# Fitting a minibinder to a Curtobacterium GAF domain-containing protein

Target, a GAF domain-containing protein from Curtobacterium: MTMTEAPRLPDRSLPPRVVTASASGPDPDRVLVFGDAVLTPDESLHGAARTMAQALAGRSGRGADVTAVPWSSWSGQTLVSAGSGTHVANYDVVVVCLSGSVVHSRTTNTAVAAAAEEALVLVDQLRPQLAPTAEVVLVLAHKEDQLALVTALQQARRDLVVLGLDTDTDTDTVTCTPPLFLEVVHLLLEQQRARAGSPQWLRSTPQPFEHRYEAIRRLGVVDAPADAALDRMVQHMTELFRTRGAAITFLPAGRQWSAASLWLPRGTGALQDSFCRTTVLGSGPTVIGDAWDSSRPQVARRGRIRFYAGHPLEDLDGTRVGAVCVFDPAPRREDAVERDLLRDFAVLARDTLYRR

Starting minibinder, 79 residues: DDDDDDDDDIKENMEELDFFMKFLEHMDNHGLRPKRLELYAKHIAKHLKKNPKLAKMYKKAIKKSHTSRSVQRLVEKYL

Predicted structure:
Amino acid sequence: MTMTEAPRLPDRSLPPRVVTASASGPDPDRVLVFGDAVLTPDESLHGAARTMAQALAGRSGRGADVTAVPWSSWSGQTLVSAGSGTHVANYDVVVVCLSGSVVHSRTTNTAVAAAAEEALVLVDQLRPQLAPTAEVVLVLAHKEDQLALVTALQQARRDLVVLGLDTDTDTDTVTCTPPLFLEVVHLLLEQQRARAGSPQWLRSTPQPFEHRYEAIRRLGVVDAPADAALDRMVQHMTELFRTRGAAITFLPAGRQWSAASLWLPRGTGALQDSFCRTTVLGSGPTVIGDAWDSSRPQVARRGRIRFYAGHPLEDLDGTRVGAVCVFDPAPRREDAVERDLLRDFAVLARDTLYRR
Amino acid sequence: DDDDDDDDDIKENMEELDFFMKFLEHMDNHGLRPKRLELYAKHIAKHLKKNPKLAKMYKKAIKKSHTSRSVQRLVEKYL
Repeated sequence: MTMTEAPRLPDRSLPPRVVTASASGPDPDRVLVFGDAVLTPDESLHGAARTMAQALAGRSGRGADVTAVPWSSWSGQTLVSAGSGTHVANYDVVVVCLSGSVVHSRTTNTAVAAAAEEALVLVDQLRPQLAPTAEVVLVLAHKEDQLALVTALQQARRDLVVLGLDTDTDTDTVTCTPPLFLEVVHLLLEQQRARAGSPQWLRSTPQPFEHRYEAIRRLGVVDAPADAALDRMVQHMTELFRTRGAAITFLPAGRQWSAASLWLPRGTGALQDSFCRTTVLGSGPTVIGDAWDSSRPQVARRGRIRFYAGHPLEDLDGTRVGAVCVFDPAPRREDAVERDLLRDFAVLARDTLYRR
Repeated sequence: DDDDDDDDDIKENMEELDFFMKFLEHMDNHGLRPKRLELYAKHIAKHLKKNPKLAKMYKKAIKKSHTSRSVQRLVEKYL
């Protein structure tokens, strides 16, 4: 059978088929699905994608965009090469479905394992192009033999979500929208959004100095005129934190540049005097209840600022380019500082800076 | 405010409205905890109460936005 099987190989002379279906709603979840028969033996590719989008939107109360790529089209190709306007970095969840190809072929465990290895090659080619928060789900819907393969894949690939879906009978197939599969995708999307509201992107290893300097240079913010959106943001920061000052700062080579600032001047400062240096070089937010406290020599500074709280500001690749911060001439208890509020402003500042 | 600076007032209100619409989008996109949503909703409402022209502009903009009704209602609660 395996040596003499009818070819299931893609016809490389044809353009890949890619369809996107949408369900209306705010802030759509974006899902990419690879697989032929998971999507439907009985529906068009577009119809199956629409059904999935509608089901996800019904669960979330948001919109959903589902892009489906047939198994025959993805071998050795990326979505960028498969269709115009499709961009893999935009997807929240990527699903690779083997159930359609495997079940229809009625192949051996060796053929199922080979198909899984091809899928893993695709995943490894795609992963660097995906958003850092994207989740990859590998779905196997094979008869009773799949348990050993699923277990082996789960142990070998802890970077993936591996699902073994239960099929009904030897003749039945798992549809692309079974309730369990949809619930798993929905839960991953909800977890992703919850993590986006947390400082997970602050857990990355700090980038080398050269990356920071280059990222700041690409922004073009150093020595630039005042930006009304950033100025508005620091005004609201002082109100919400009830501080005298706030700033959005960058750390180019050898200095601090405050692109927006209240109470203290906008513009260039000496790097050795920068509280934001601690924030950028550290592992997360910095809170200094009293900078005059000489018992903390790494952060002690005699000057106008006694209270400082700062949160790293990152570019889209996670490079820490600066900080958003609030500061005051009066000290403050460190446990009274709302760190999640600082994170919200760091995210808002990034989105403001990187949107044209 | 005796100067004829209506263009400056319009620009100021447009910038403030733009900030609030981005802030509401942030509230929707990040699944914030109820206490934080309430803090932000009170903050927006405080500014709208102080500035009737801005509040009028906000009401028009929010109807055209994709901001969830739950966040919209939370701001309205404190108006």

The site is largely helical. Binder helix 1 lays F19 and F23 against a patch that includes target M233 and L348, while its glutamates pair with target R232. A loop leads into binder helix 2, which meets target H236, L240, L341 and the acidic E239, D340 and D344.

Every structure here is predicted, and each swap's effect is inferred from a computed assessment of the interface, not measured. Each design is made from, and compared with, the best so far, called the incumbent. Swaps are always in the binder, and residues numbered above 79 always belong to the target.

## The two helices and their connecting loop

Problem. How does E16→L, which removes a charge from helix 1, fare?

Solution. It ranks far worse. Binder E16 forms a salt bridge with R232 and a hydrogen bond with H236. Leucine can make neither and only rests against R232, and the binder shifts on the target. This position appears to need a polar partner for those two residues.

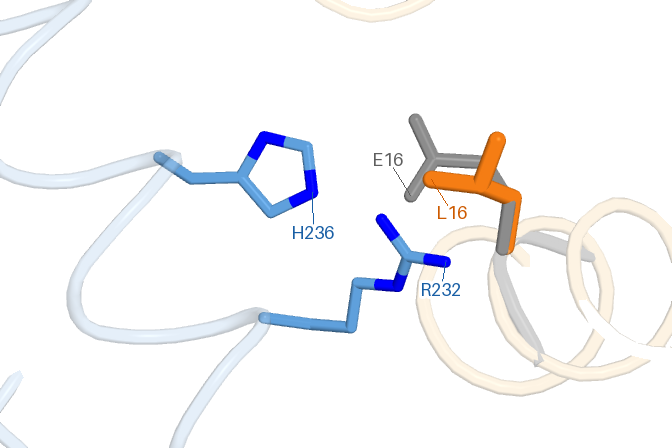
E16→L beside target R232 and H236, with the old side chain gray, the new one orange and target residues blue. In every panel, a dashed line is a polar contact in that particular model; the discussion ignores those that don't recur across predictions.

Problem. What comes of adding a methyl group to the loop with G31→A?

Solution. The design ranks better and becomes the incumbent. Glycine has no lasting contact, whereas alanine packs against target A23 and Q54 and makes backbone-to-backbone hydrogen bonds with target S22 and S24. Nearby, binder H26, D28 and N29 gain hydrogen bonds to target D344, R50 and H46, respectively. Alanine is less flexible than glycine and may hold the loop against the target's strand.

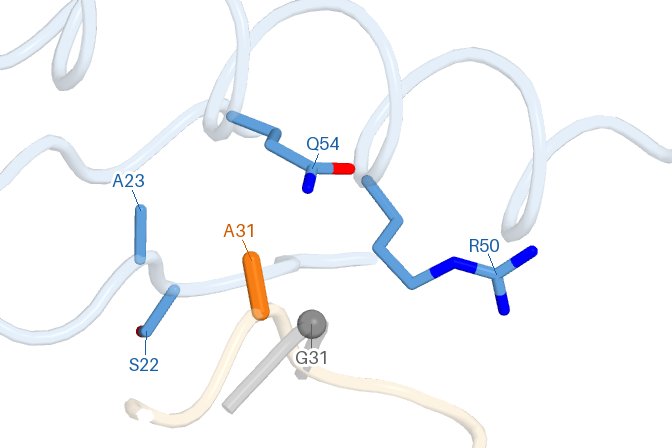
G31→A with target S22, A23, R50 and Q54.

Problem. Where does R36→M, in helix 2, rank?

Solution. Far worse than the incumbent. Arginine pairs with E338 and touches L341. Methionine leaves E338 and reaches across to D344, F345 and L348, while binder F19 loses L348 and binder F20 loses H236. Binder R33 and K35 take over the pairing with E338, so disturbed helix 1 packing seems a likelier cause than the missing charge.

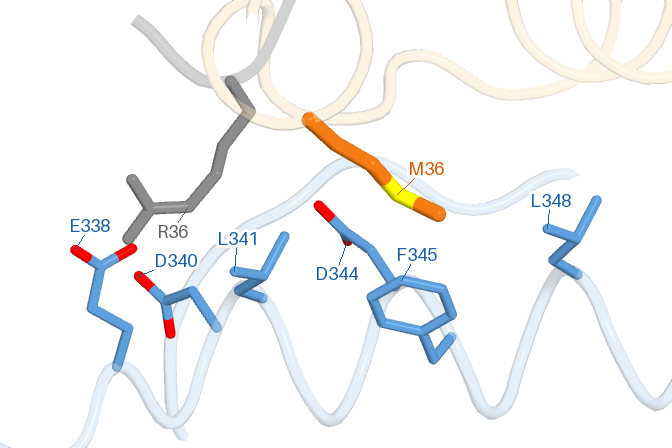
R36→M with target E338, L341, D344, F345 and L348.

Problem. What is the effect of E16→V + F23→Y + R33→H, spanning helix 1 and the loop?

Solution. This combination ranks far worse. Valine, like leucine before it, touches R232 without the glutamate's polar bonds. Tyrosine keeps L348 and adds H236 and F345. Histidine gives up the arginine's salt bridge to D340 and only grazes target S24. The valine is a plausible culprit, but no swap is tested alone.

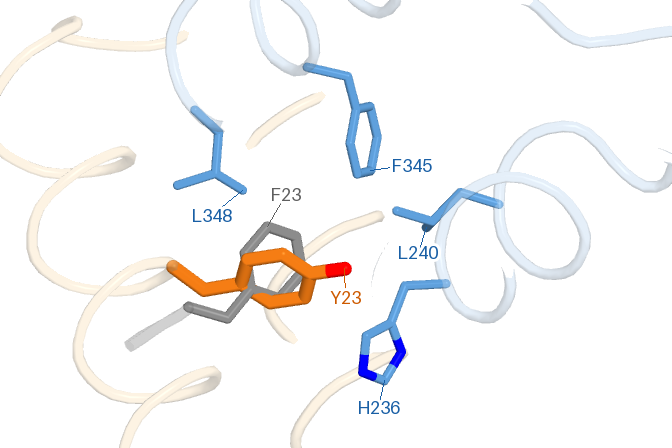
F23→Y with target H236, L240, F345 and L348.

Problem. How does F19→K + A31→S + L32→V compare?

Solution. It ranks far worse, and the binder cannot be placed reliably, so only the old contacts offer clues. Binder F19 sits among R232, M233, H236 and L348, where lysine would replace a buried ring with a positive charge beside an arginine. In the loop, binder A31 holds the target's strand, while L32 makes only glancing contact. The blame cannot be apportioned.

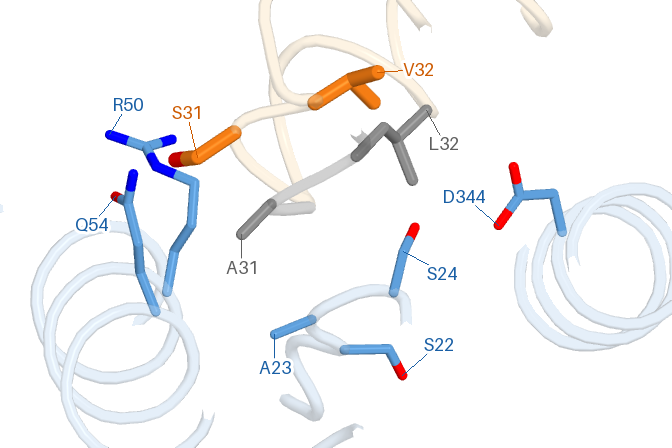
A31→S and L32→V, overlaid on the earlier pose, with target S22, A23, S24 and Q54.

## Around target R232, H236 and L348

Problem. Does shortening a helix 1 acid with E12→D matter?

Solution. The ranking is about the same, and the incumbent stays. Aspartate keeps the backbone hydrogen bond to R232 and adds a salt bridge. Binder E15 and E16 already pair with that arginine, so another acid may have little to add.

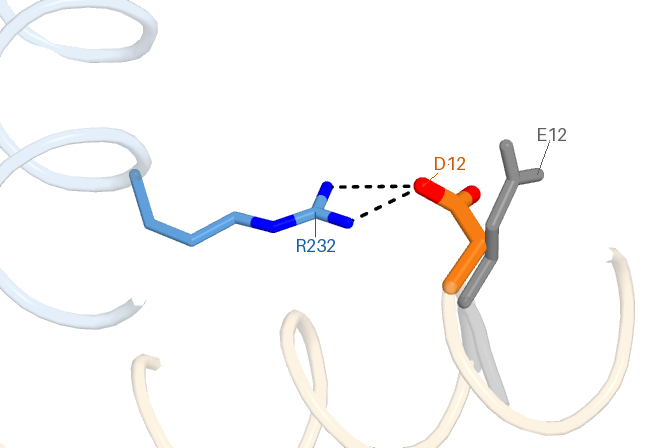
E12→D beside target R232.

Problem. What happens with F19→Q + L39→V + H43→N, which alters both helices?

Solution. The design ranks far worse, with no trustworthy placement on the target. In the incumbent, binder F19 and H43 both press against H236, H43 also hydrogen-bonds to it, and binder L39 covers L240 and L341. Each replacement offers less packing surface. Both designs lacking F19 lose a reliable pose, which suggests the ring matters, though neither isolates it.

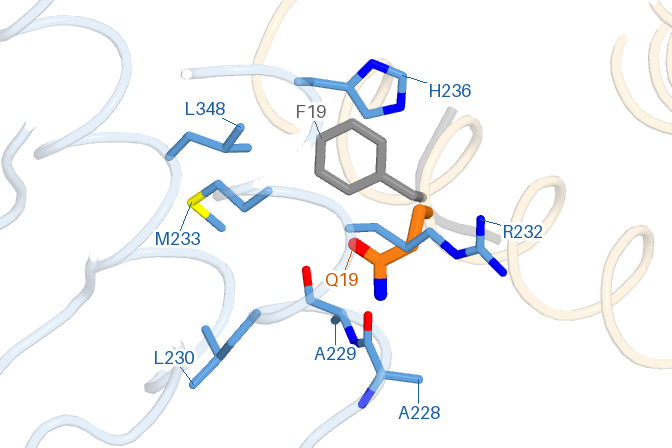
F19→Q, overlaid on the earlier pose, with target R232, M233, H236 and L348.

Problem. How does D7→E + H26→Y + Y40→F rank?

Solution. About level, so none of it is carried forward. Binder position 7 makes no steady contact either way. In helix 1, the new tyrosine keeps the histidine's contacts and adds packing and a further hydrogen bond to D344. In helix 2, phenylalanine keeps the packing of binder Y40 but lacks the hydroxyl that bonds to D344. A gain and a loss may be cancelling.

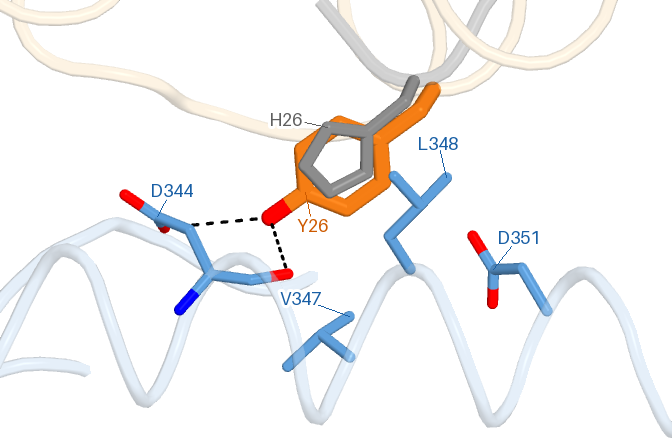
H26→Y with target D344, V347, L348 and D351.

Problem. What does K22→N do in helix 1?

Solution. It leaves the ranking essentially unchanged. Lysine only brushes L348 and T352, whereas asparagine lies against R355 and hydrogen-bonds to it. A bond at the rim competes with water, which may be why it earns so little.

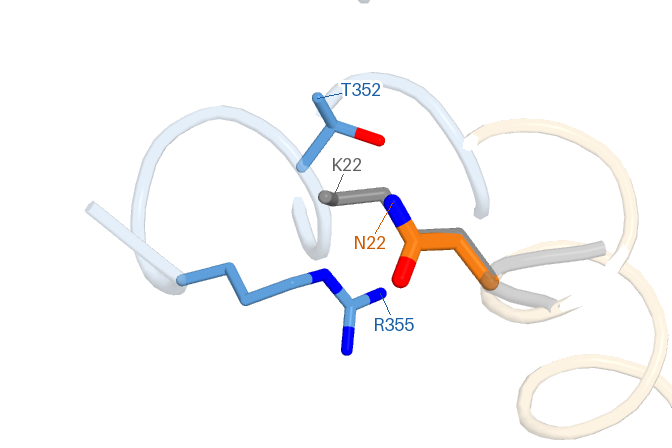
K22→N with target T352 and R355.

Problem. How does helix 1 take E16→D + K22→I + H26→N?

Solution. The result ranks far worse. Aspartate preserves the bonds to R232 and H236, although binder E15 loses its salt bridge. Isoleucine, like lysine, hardly reaches the target. Asparagine loses the histidine's hydrogen bond to the D344 backbone and its packing against V347, and merely skims L348. Losing that ring is the most visible damage, though the other swaps may contribute.

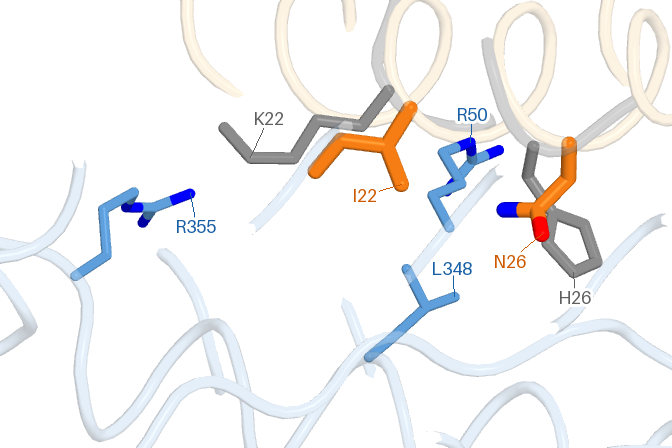
H26→N and K22→I with target R50, L348 and R355.

## The loop's surroundings and the acidic stretch of helix 1

Problem. What follows from D28→M, near the end of helix 1?

Solution. It ranks worse. The aspartate's backbone hydrogen-bonds to target R50, while methionine finds no stable partner. The binder moves, and its N29 parts from target H46. Because the bond lost at the swapped position comes from the backbone, the contacts do not readily explain the side-chain preference.

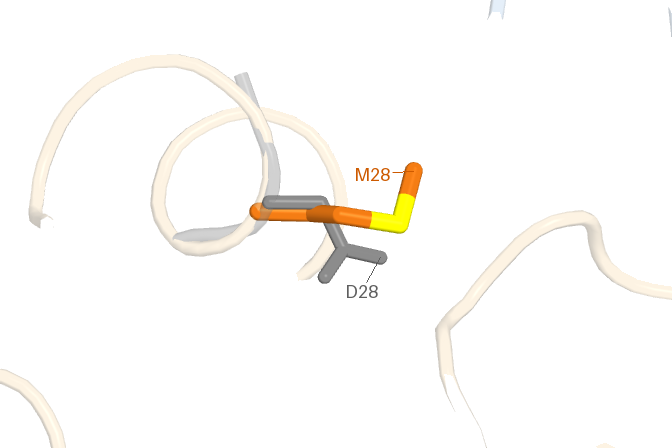
D28→M, with no target residue near enough to draw.

Problem. Where does F20→L + H30→R + R36→H land?

Solution. It ranks about even and is not kept. Leucine retains little of the phenylalanine's contact with H236. In the loop, arginine keeps touching target S22 and forms a salt bridge with D351, but approaches the like charge of R350. The new histidine hydrogen-bonds to E338 and D344. Binder D28 and N29 lose their backbone bonds to the target here too, so these seem dispensable or compensated.

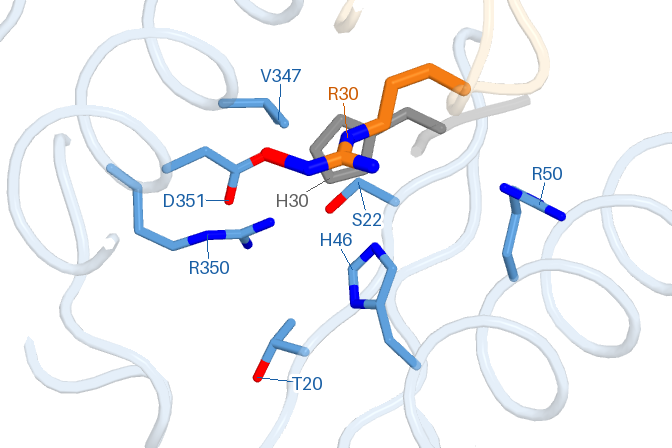
H30→R with target S22, V347, R350 and D351.

Problem. What is the result of E12→D + E15→D + R36→M?

Solution. This design ranks far worse, and its pose is too uncertain to read. In the incumbent, binder E12 and E15 engage R232, E15 also touches A228, and binder R36 pairs with E338. Alone, E12→D is neutral and R36→M is very costly, so methionine could account for the fall. The part played by E15→D is unknown.

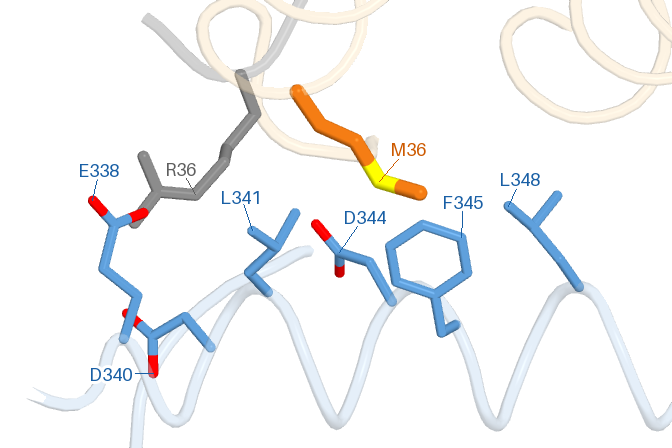
R36→M with target E338, D340, L341 and D344.

Problem. How does a larger ring in the loop, H30→W, compare?

Solution. Tryptophan ranks far worse. Histidine fits against target A21, S22 and V347, hydrogen-bonding to the S22 backbone and to D351. Tryptophan lies on D344 and L348 instead, the pose changes, and binder H26 loses its bond to D344. Arginine, tolerated in combination, keeps both target S22 and D351, so bridging them may be this position's job.

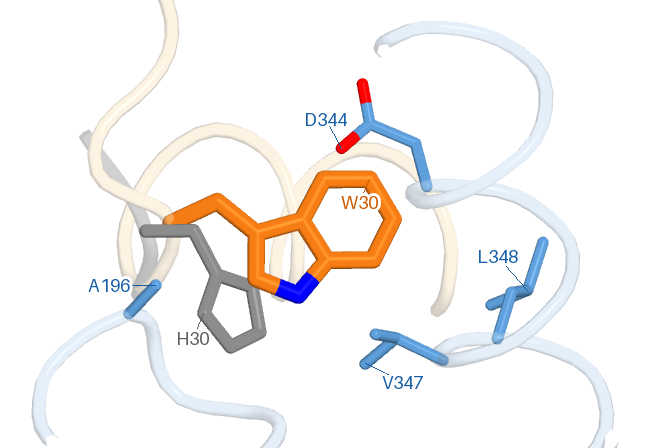
H30→W with target A196, D344, V347 and L348.

Problem. What if E12→N removes a charge from helix 1?

Solution. The design roughly ties with the incumbent, which stays. Asparagine retains the backbone hydrogen bond to R232 and adds one from its side chain, while binder H43 loses its packing against H236. Glutamate, aspartate and asparagine all rank alike here, suggesting that the charge is optional.

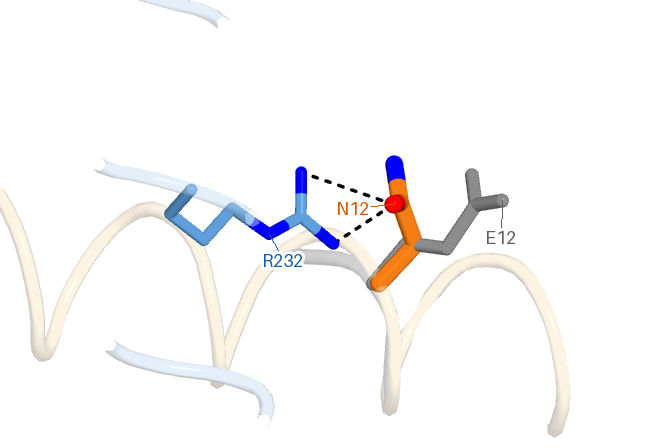
E12→N beside target R232.

## Along the target from E338 to R355

Problem. How does H26→Y + R33→K + R36→M fare?

Solution. It ranks better, and all three swaps enter the incumbent. Tyrosine again adds packing and a hydrogen bond at D344, this time with binder Y40 intact. Lysine preserves the salt bridge to D340 and also packs against it. Methionine lies along E338, D340 and L341, binder K35 pairs with E338, and binder H30 loses touch with V347.

Unlike the lone R36→M, this methionine stays clear of F345 and L348, and binder F19 and F20 keep their contacts. Its effect therefore seems to depend on its neighbours, and no single swap can claim the gain.

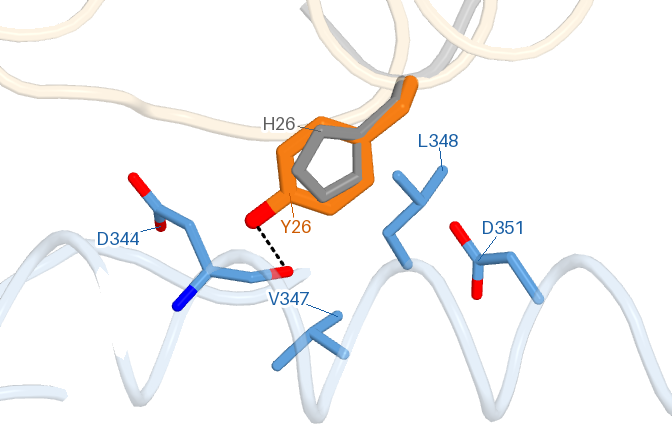
H26→Y beside target D344, V347, L348 and D351.

Problem. What does K22→N do in this new setting?

Solution. Again it ranks about the same, and lysine stays. Asparagine trades faint contacts with A229, L348 and R355 for firmer packing against R355. The binder shifts, losing backbone hydrogen bonds from its E12 to target R232 and from its D28 to target R50, without a clear net cost.

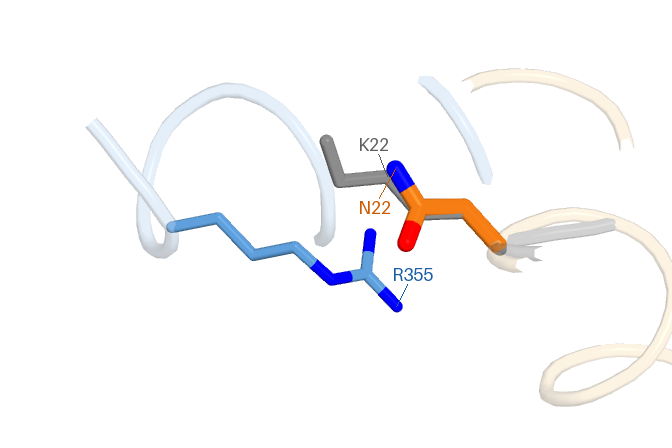
K22→N beside target R355.

## The whole interface

The best design carries H26→Y + G31→A + R33→K + R36→M. It ranks far better than the start, and its interface is predicted with confidence.

Its sequence: DDDDDDDDDIKENMEELDFFMKFLEYMDNHALKPKMLELYAKHIAKHLKKNPKLAKMYKKAIKKSHTSRSVQRLVEKYL

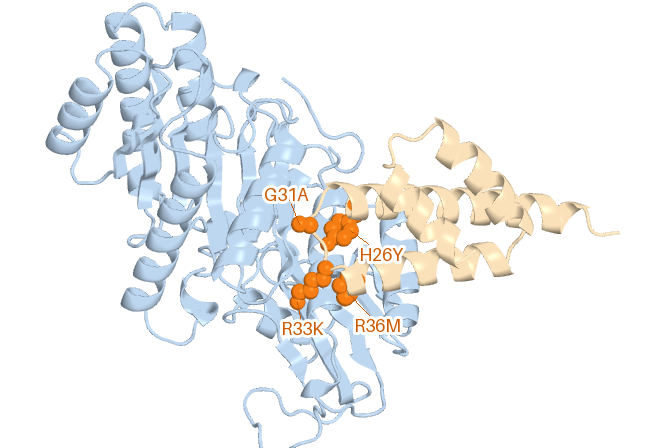
The final complex, with the target pale blue, the binder pale orange and side chains that differ from the start as orange spheres.

In binder helix 1, the predictions favor an acid at position 16 for R232 and H236, phenylalanine at 19 for the patch around M233 and L348, and a hydrogen-bonding ring at 26 for D344. The evidence for both rings comes from combined swaps. In the loop, they favor alanine over glycine at 31, a polar residue at 30 that reaches target S22 and D351, and probably a positive charge at 33 for D340. In helix 2, binder L39, Y40 and H43 cover L240, though none is tested alone.

Binder positions 12 and 22 tolerate the polar alternatives tried. The predictions argue against aliphatic side chains at 16, polar ones at 19, methionine at 28 and tryptophan at 30. Methionine at 36 is favored only in the company of tyrosine at 26 and lysine at 33.